The target is tubulin-specific chaperone A from Mesangiospermae.

Target sequence: MATLRNLKIKTSTCKRIVKELRSYEKEVEKEAAKTANMKENGADPYDLKQQENVLAESRMMVPDCHKRLETALADLKATLVL

Starting minibinder sequence: LRELIRKAADLAAALLANLKAGSGKDKVKDVARKLRRQVFGVYRAAPPENEELSDVADGVIDAMNGFDPAEAFSKVSDEEKQSFIDRFRALA

Predicted complex (target, then binder):
């Protein structure tokens, strides 16, 4: 049987992952727009490459957060069923 | 975990220092991005029962919430920025 404290901890974990996911989604949106603008304006190839690396890193964080959220939600659901 | 917390404190201090120095926007943004990722890393490693560590990490993440984490962090008072640094260092 789950304790109230254990449920609160698991709920907080899910909320924090959602916050992290939202942060990365906003970052991807911003960095994608910046990258597109740099390409349109003929930015220096070195600067564009660095920006593309930033964007790629941001994009990688989103699927990672989704997987972590799925795991945390499954754990929370399991705790509620017990 | 101590080392992850120390790195977070150091990155927060570096961000504050770069903001005060008027460093270029690309440098400031890079440090802010690294800080946010380091703080998320601390959060993943920390026991959730450590309320003070969780509170400091939550505060820093909230301070950087938005499209431009560096700009968002710059709007927080210098006293609050220093408080984040001091609290991480005390926990490390």
């Amino acid at each position: 049987m789950a304790t109230l404290r254990n449920l609160k901890i698991k709920t907080s974990t899910c909320k924090r992952i959602v916050k992290e996911l939202r942060s990365y989604e906003k970052e991807v949106e911003k960095e994608a727009a910046k990258t597109a603008n740099m390409k349109e304006n003929g930015a220096d190839p070195y600067d564009l490459k660095q920006q593309e690396n930033v964007l790629a890193e941001s994009r990688m964080m989103v699927p990672d957060c989704h997987k972590r959220l799925e795991t945390a939600l499954a754990d929370l659901k399991a705790t509620l069923v017990l | 975990l101590r080392e992850l917390i120390r790195k977070a404190a150091d990155l927060a201090a570096a961000l504050l220092a770069n903001l005060k120095a008027g460093s270029g926007k690309d440098k400031v943004k890079d440090v802010a991005r690294k800080l946010r990722r380091q703080v998320f890393g601390v959060y993943r490693a920390a026991p959730p029962e450590n309320e003070e560590l969780s509170d400091v990490a939550d505060g820093v993440i909230d301070a950087m919430n938005g499209f431009d984490p560096a700009e968002a962090f710059s709007k927080v008072s210098d006293e609050e920025k220093q408080s984040f640094i001091d609290r991480f260092r005390a926990l490390a």

None of these binders has been made or assayed, so all structures and effects on binding are predictions.

The first design carries Tyr43Gln, in the binder's second helix, where the tyrosine lies against the target's Arg16. It ranks worse than the starting design. The model cannot place it reliably on the target, which suggests that in this sequence the aromatic ring helps to seat the binder.

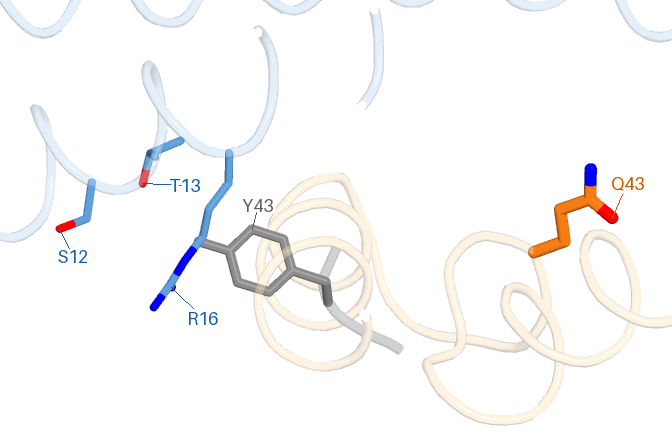
Tyr43Gln overlaid on the earlier pose, with the old side chain gray, the new one orange, and target residues Ser12, Thr13 and Arg16 blue. These views use one predicted model apiece and draw its polar contacts as dashes; the description keeps to bonds found in a majority of the models.

Arg36Tyr, in the same helix, replaces an arginine that forms a salt bridge with the target's Glu27. The result is a predicted loss, with an uncertain binding mode. Either the missing charge or the bulk of a rigid ring could be responsible.

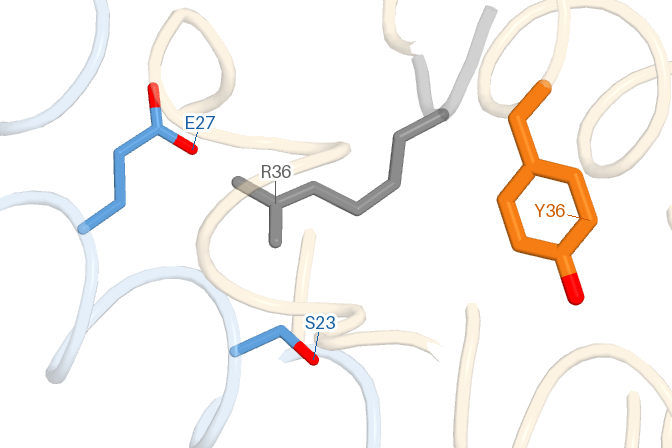
Arg36Tyr overlaid on the earlier pose, beside target residues Ser23 and Glu27.

The next design combines Tyr43Glu with Glu49Tyr. The original tyrosine touches the target's Arg16, while the original glutamate, in a loop, rests on the target's Ile9. The pair ranks worse. No dependable complex emerges, and the cost cannot be divided between the mutations.

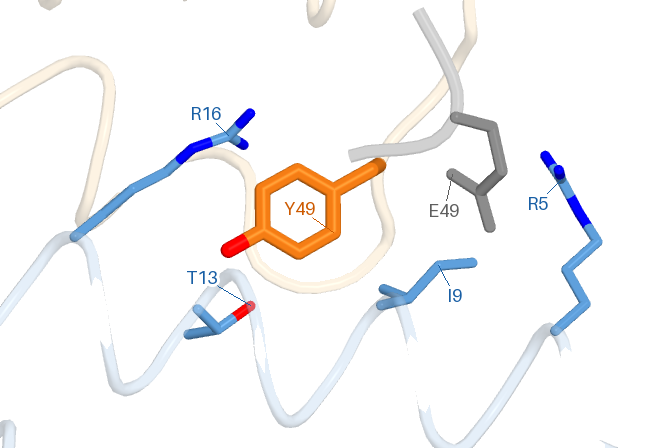
Glu49Tyr overlaid on the earlier pose, with target residues Arg5, Ile9, Thr13 and Arg16.

Asn65Phe alters a loop residue that only grazes the target's Lys26. The ranking is essentially unchanged, and the starting design stays. The ring does pack against that lysine, but covering a flexible, charged side chain probably earns little.

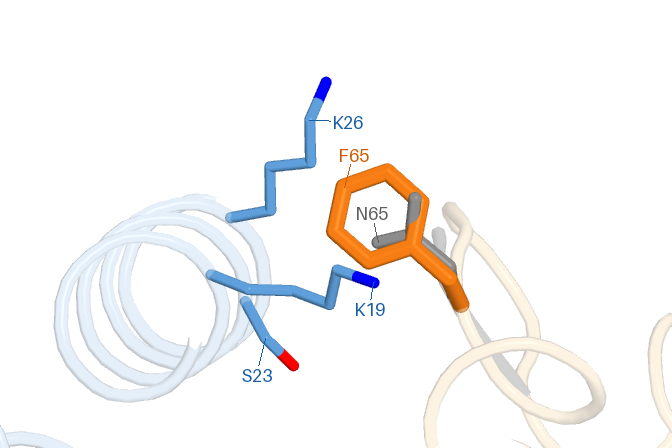
Asn65Phe with target residues Lys19, Ser23 and Lys26.

In the third helix, Asp58Glu and Asp62Thr replace aspartates that form salt bridges with the target's Arg16 and Lys19, respectively. Together they bring a predicted loss and leave the binder's placement unclear. Lengthening one acid and removing the other may spoil the match to these basic residues, though neither mutation is examined alone.

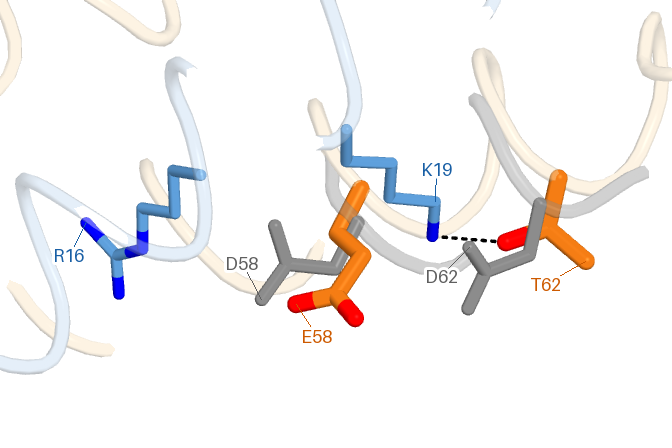
Asp58Glu and Asp62Thr with target residues Arg16 and Lys19.

Ser54Leu, also in the third helix, replaces a serine that scarcely reaches the target's Arg16. This design ranks better and becomes the best design so far. The leucine packs against the arginine, whose hydrocarbon stem and flat guanidinium face plausibly suit a nonpolar neighbor. Adjustments elsewhere may contribute: binder Arg37 meets target Tyr24, and binder Arg44 and Glu51 form salt bridges with target Asp64 and Lys8, although binder Phe67 stops packing against target Lys30.

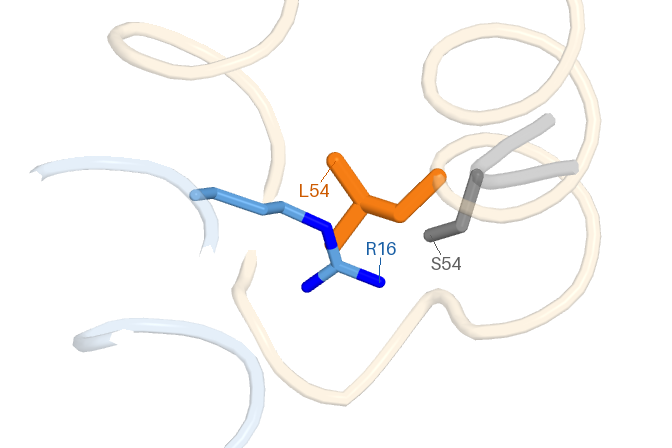
Ser54Leu with target residue Arg16.

With Leu54 carried forward, Tyr43Gln again removes the ring that lies on the target's Arg16. The predicted loss is large, and the complex is poorly defined. The leucine alone apparently cannot make up for the tyrosine.

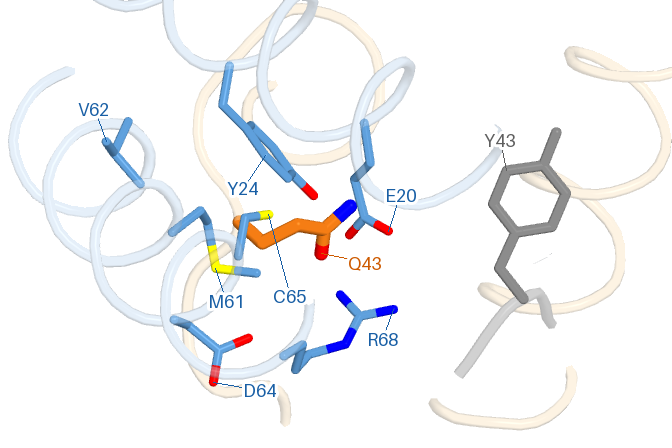
Tyr43Gln overlaid on the earlier pose, with target residues including Glu20, Tyr24, Met61 and Arg68.

Arg33Leu changes a second-helix arginine that now only brushes the target's Glu27 and Glu57. The design ranks about level with the best design so far and is not kept. The leucine finds no lasting partner, and binder Lys29 comes near the like charge of target Lys30. The arginine's marginal contacts seem to be worth little here.

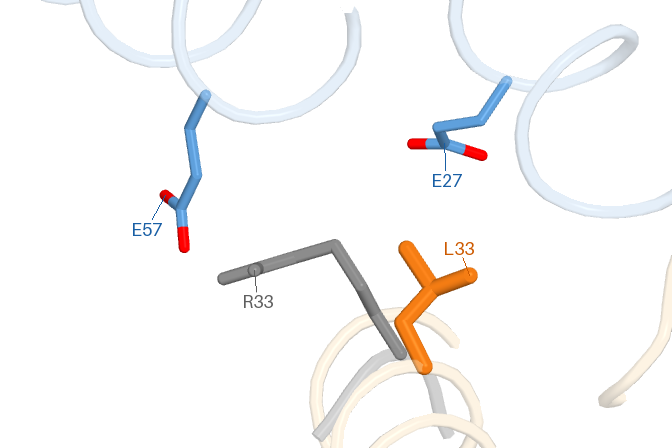
Arg33Leu with target residues Glu27 and Glu57.

Phe40Lys and Leu54Gln come together. The phenylalanine, in the second helix, lies across the target's Glu20, Ser23 and Tyr24, and the leucine covers the target's Arg16. This design ranks far worse and has no trustworthy docked arrangement. Exchanging nonpolar packing for side chains that prefer water is a likely cause, but each mutation's share is unknown.

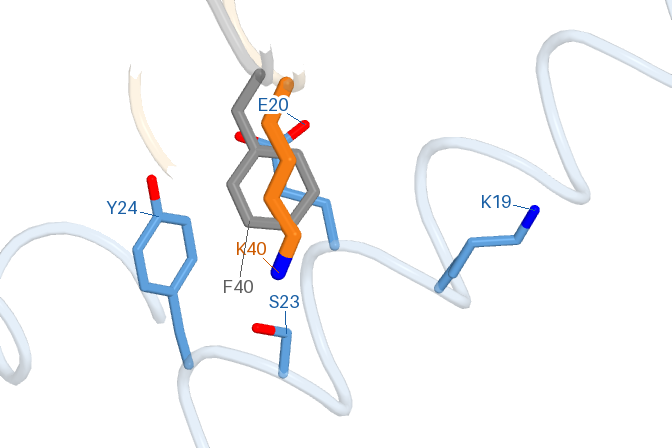
Phe40Lys overlaid on the earlier pose, with target residues Lys19, Glu20, Ser23 and Tyr24.

Tyr43Glu, now on its own, puts an acid in place of the ring against the target's Arg16. A large predicted loss follows, with no settled position for the binder. Although glutamate could in principle pair with arginine, its charge may be costly to bury, particularly with the target's Glu20 nearby.

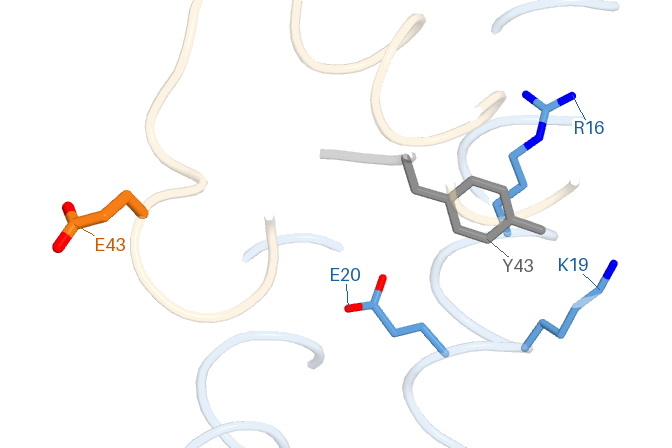
Tyr43Glu overlaid on the earlier pose, with target residues Arg16, Lys19 and Glu20.

Glu49Asp shortens a loop residue that, in the best design so far, makes a backbone hydrogen bond with the target's Arg5. The ranking hardly moves, and the glutamate stays. The aspartate only skims the target's Arg5 and Ile9, while binder Phe67 regains its packing against target Lys30. The loop contact may be minor, or the changes may cancel.

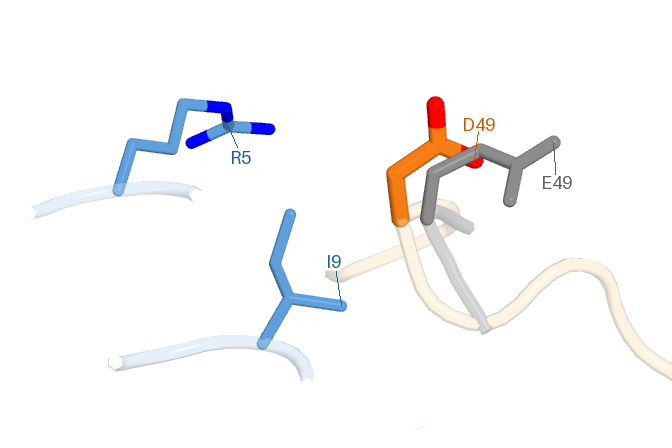
Glu49Asp with target residues Arg5 and Ile9.

Val28Leu enlarges a second-helix residue that has no persistent contact with the target. There is neither a predicted gain nor a loss to speak of, and the mutation is dropped. The leucine also fails to engage the target, which probably explains the indifference.

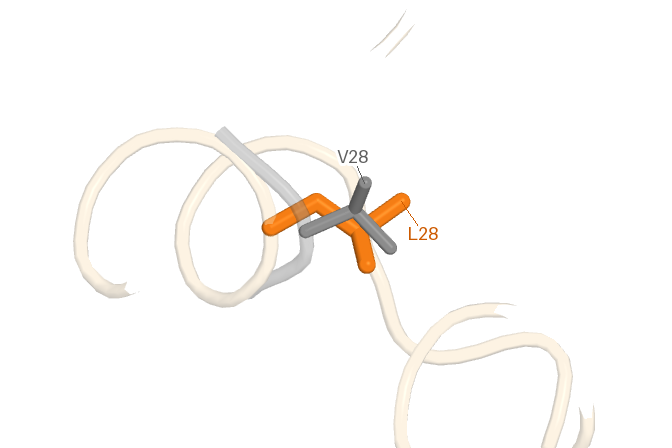
Val28Leu, with no target residue near enough to draw.

Lys29Asp and Arg37His both alter the second helix. The lysine has no stable partner, whereas the arginine packs against the target's Tyr24 and Glu57 and forms salt bridges with its Glu27 and Glu57. The design ranks far better, and both mutations join Leu54 in the best design so far. His37 packs against the target's Tyr24 and Glu27 and hydrogen-bonds to the latter, while Asp29 lightly touches the target's Lys30. Binder Asp26 gains a salt bridge with target Lys34, and binder Arg33 settles on target Glu27 and Val54, though binder Arg36 loses a hydrogen bond to target Ser23. An acid plausibly suits this lysine-rich stretch of the target, and the compact histidine may allow a closer fit, but neither can be credited separately.

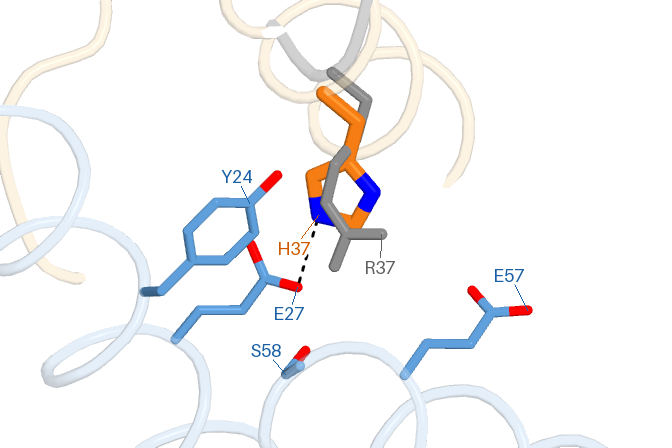
Arg37His with target residues Tyr24, Glu27, Glu57 and Ser58.

Leu54Asp exchanges the leucine lying on the target's Arg16 for a short acid. It ranks far worse. The aspartate forms a salt bridge with that arginine, but binder Asp58 switches from target Arg16 to Lys19, and binder Glu51 loses its bridge to target Arg5. New backbone hydrogen bonds link binder Tyr43 and Ala46 with target Arg16, evidently without compensating. The added charge appears to displace an existing partner while sacrificing useful packing.

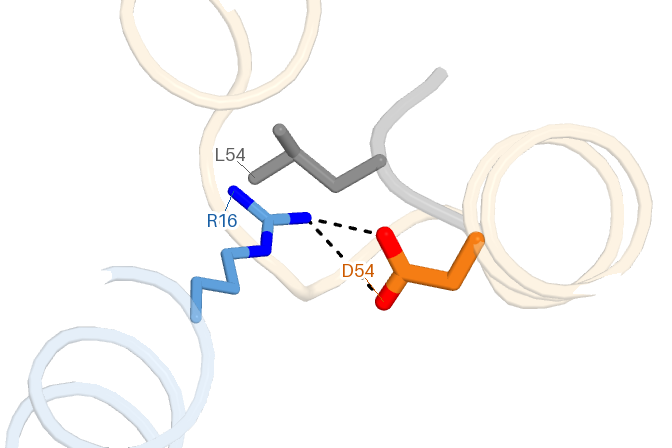
Leu54Asp with target residue Arg16.

Ile61Met replaces a third-helix isoleucine that rests against the target's Lys19. The outcome is a large predicted loss. Methionine keeps no regular contact with the target, and binder His37 stops packing against target Glu27, although binder Arg36 recovers its hydrogen bond to target Ser23. A flexible chain may support this region less well than a branched one.

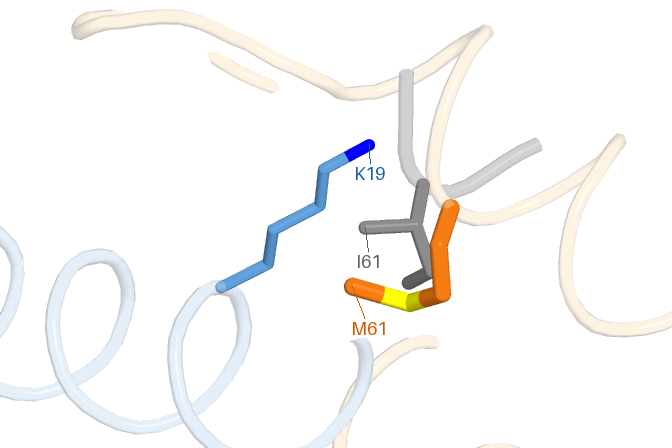
Ile61Met with target residue Lys19.

Ile61Trp puts a large ring in place of the same isoleucine on the target's Lys19. This too ranks far worse. Tryptophan preserves the contact, and binder Asp58 gains a salt bridge to that lysine, but binder Asp26 loses its bridge to target Lys34 and binder His37 its packing against target Glu27. Touching the lysine is thus not sufficient, and isoleucine's compact shape may matter to how the whole binder sits.

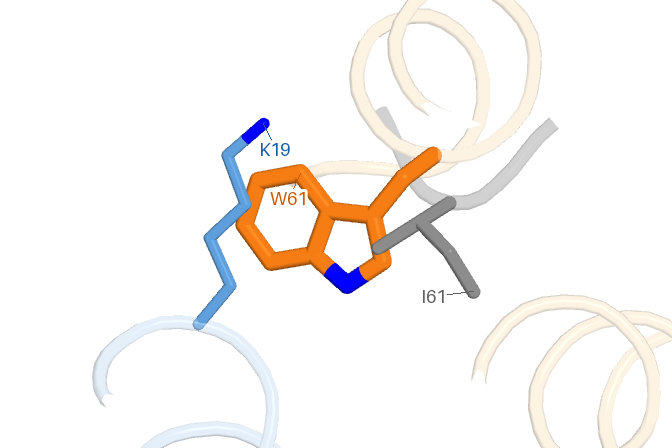
Ile61Trp with target residue Lys19.

Tyr43Glu returns, now alongside Asp29 and His37, replacing the ring that still lies on the target's Arg16. Once more the predicted loss is large and the binding geometry unresolved. The consistency across backgrounds suggests that negative charge is poorly tolerated here.

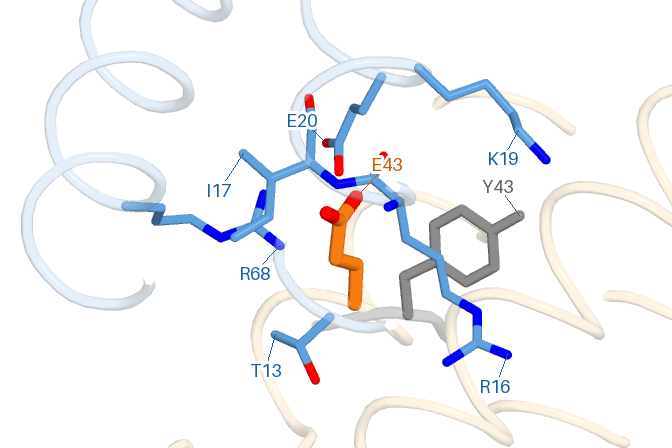
Tyr43Glu overlaid on the earlier pose, with target residues including Arg16, Lys19, Glu20 and Arg68.

Arg36Glu reverses the charge of the residue paired with the target's Glu27. The design ranks about the same and is set aside. The new glutamate lies near that like charge but hydrogen-bonds to the target's Ser23. Binder Asp26 loses its bridge to target Lys34, and binder His37 its packing against target Glu27. The Arg36 salt bridge seems dispensable here, so the earlier loss with tyrosine may reflect shape or background more than charge.

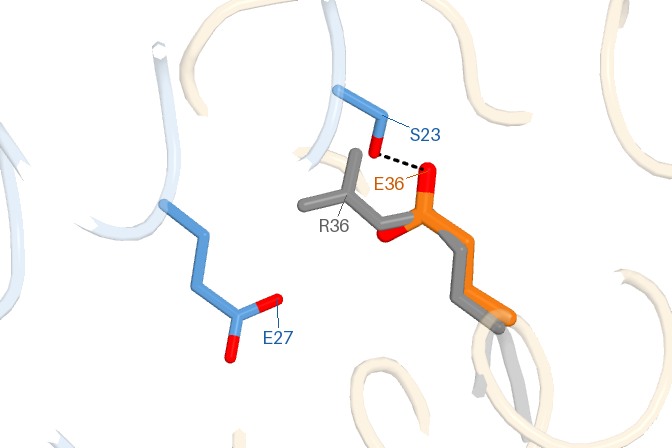
Arg36Glu with target residues Ser23 and Glu27.

Tyr43Gln is made in this background too, again replacing the ring against the target's Arg16. This time it ranks better and is kept. Glutamine packs against the arginine, as binder Asp58 now does, while binder Ile61 ceases to pack against target Lys19. These contacts do not readily explain the reversal. Possibly Asp29 and His37 secure the binder well enough for a smaller, neutral side chain to serve.

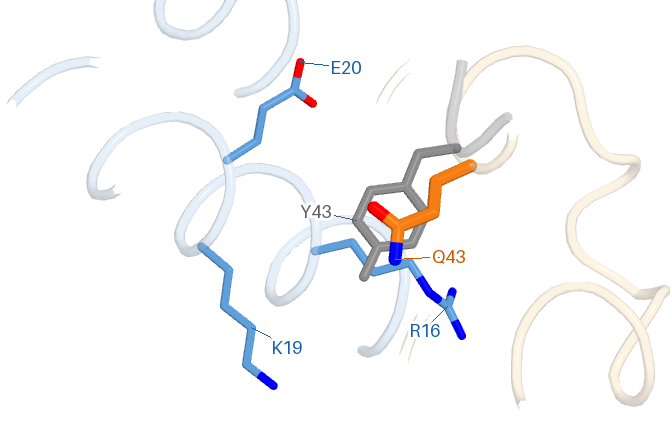
Tyr43Gln with target residues Arg16, Lys19 and Glu20.

The best design overall carries Lys29Asp, Arg37His, Tyr43Gln and Ser54Leu. It ranks far better than the start, and its interface is predicted with confidence.

Final sequence: LRELIRKAADLAAALLANLKAGSGKDKVDDVARKLRHQVFGVQRAAPPENEELLDVADGVIDAMNGFDPAEAFSKVSDEEKQSFIDRFRALA

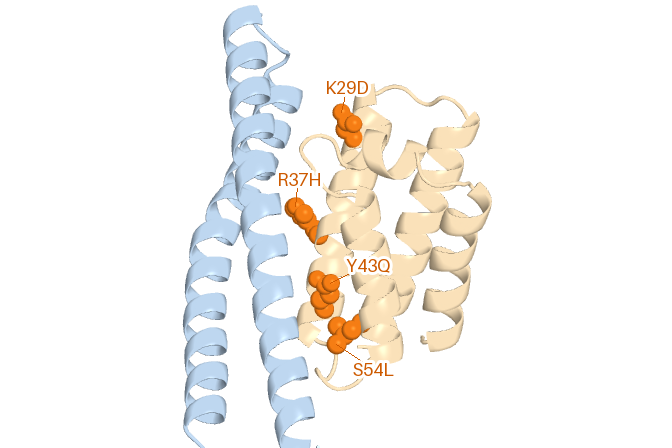
The whole final complex, with the target pale blue, the binder pale orange and the side chains that differ from the start as orange spheres.

The predictions favor a binder that combines close packing on the target's helical surface with well-placed acids. Around target Arg16, they prefer leucine at binder position 54, aspartate at 58 and an uncharged residue at 43, where glutamine surpasses tyrosine only with Asp29 and His37 present. Binder Phe40 and His37 lay rings along the target from Glu20 to Glu27, and binder Arg44 pairs with target Glu20. The target's lysines are met by binder aspartates: Lys19 by Asp62, Lys30 by Asp29 and Asp68, and Lys34 by Asp26. The evidence for positions 29, 37, 40, 58 and 62 comes from paired mutations, and that for 26, 44 and 68 from modelled contacts alone.

The predictions disfavor an acid at binder position 43 or 54, despite the neighboring target arginine, as well as methionine or tryptophan in place of Ile61 and, in the starting background, tyrosine at 36. The single mutations at 28, 33, 49 and 65 make little difference. Above all, they favor packing against the target's Arg16 while leaving its existing salt bridge intact.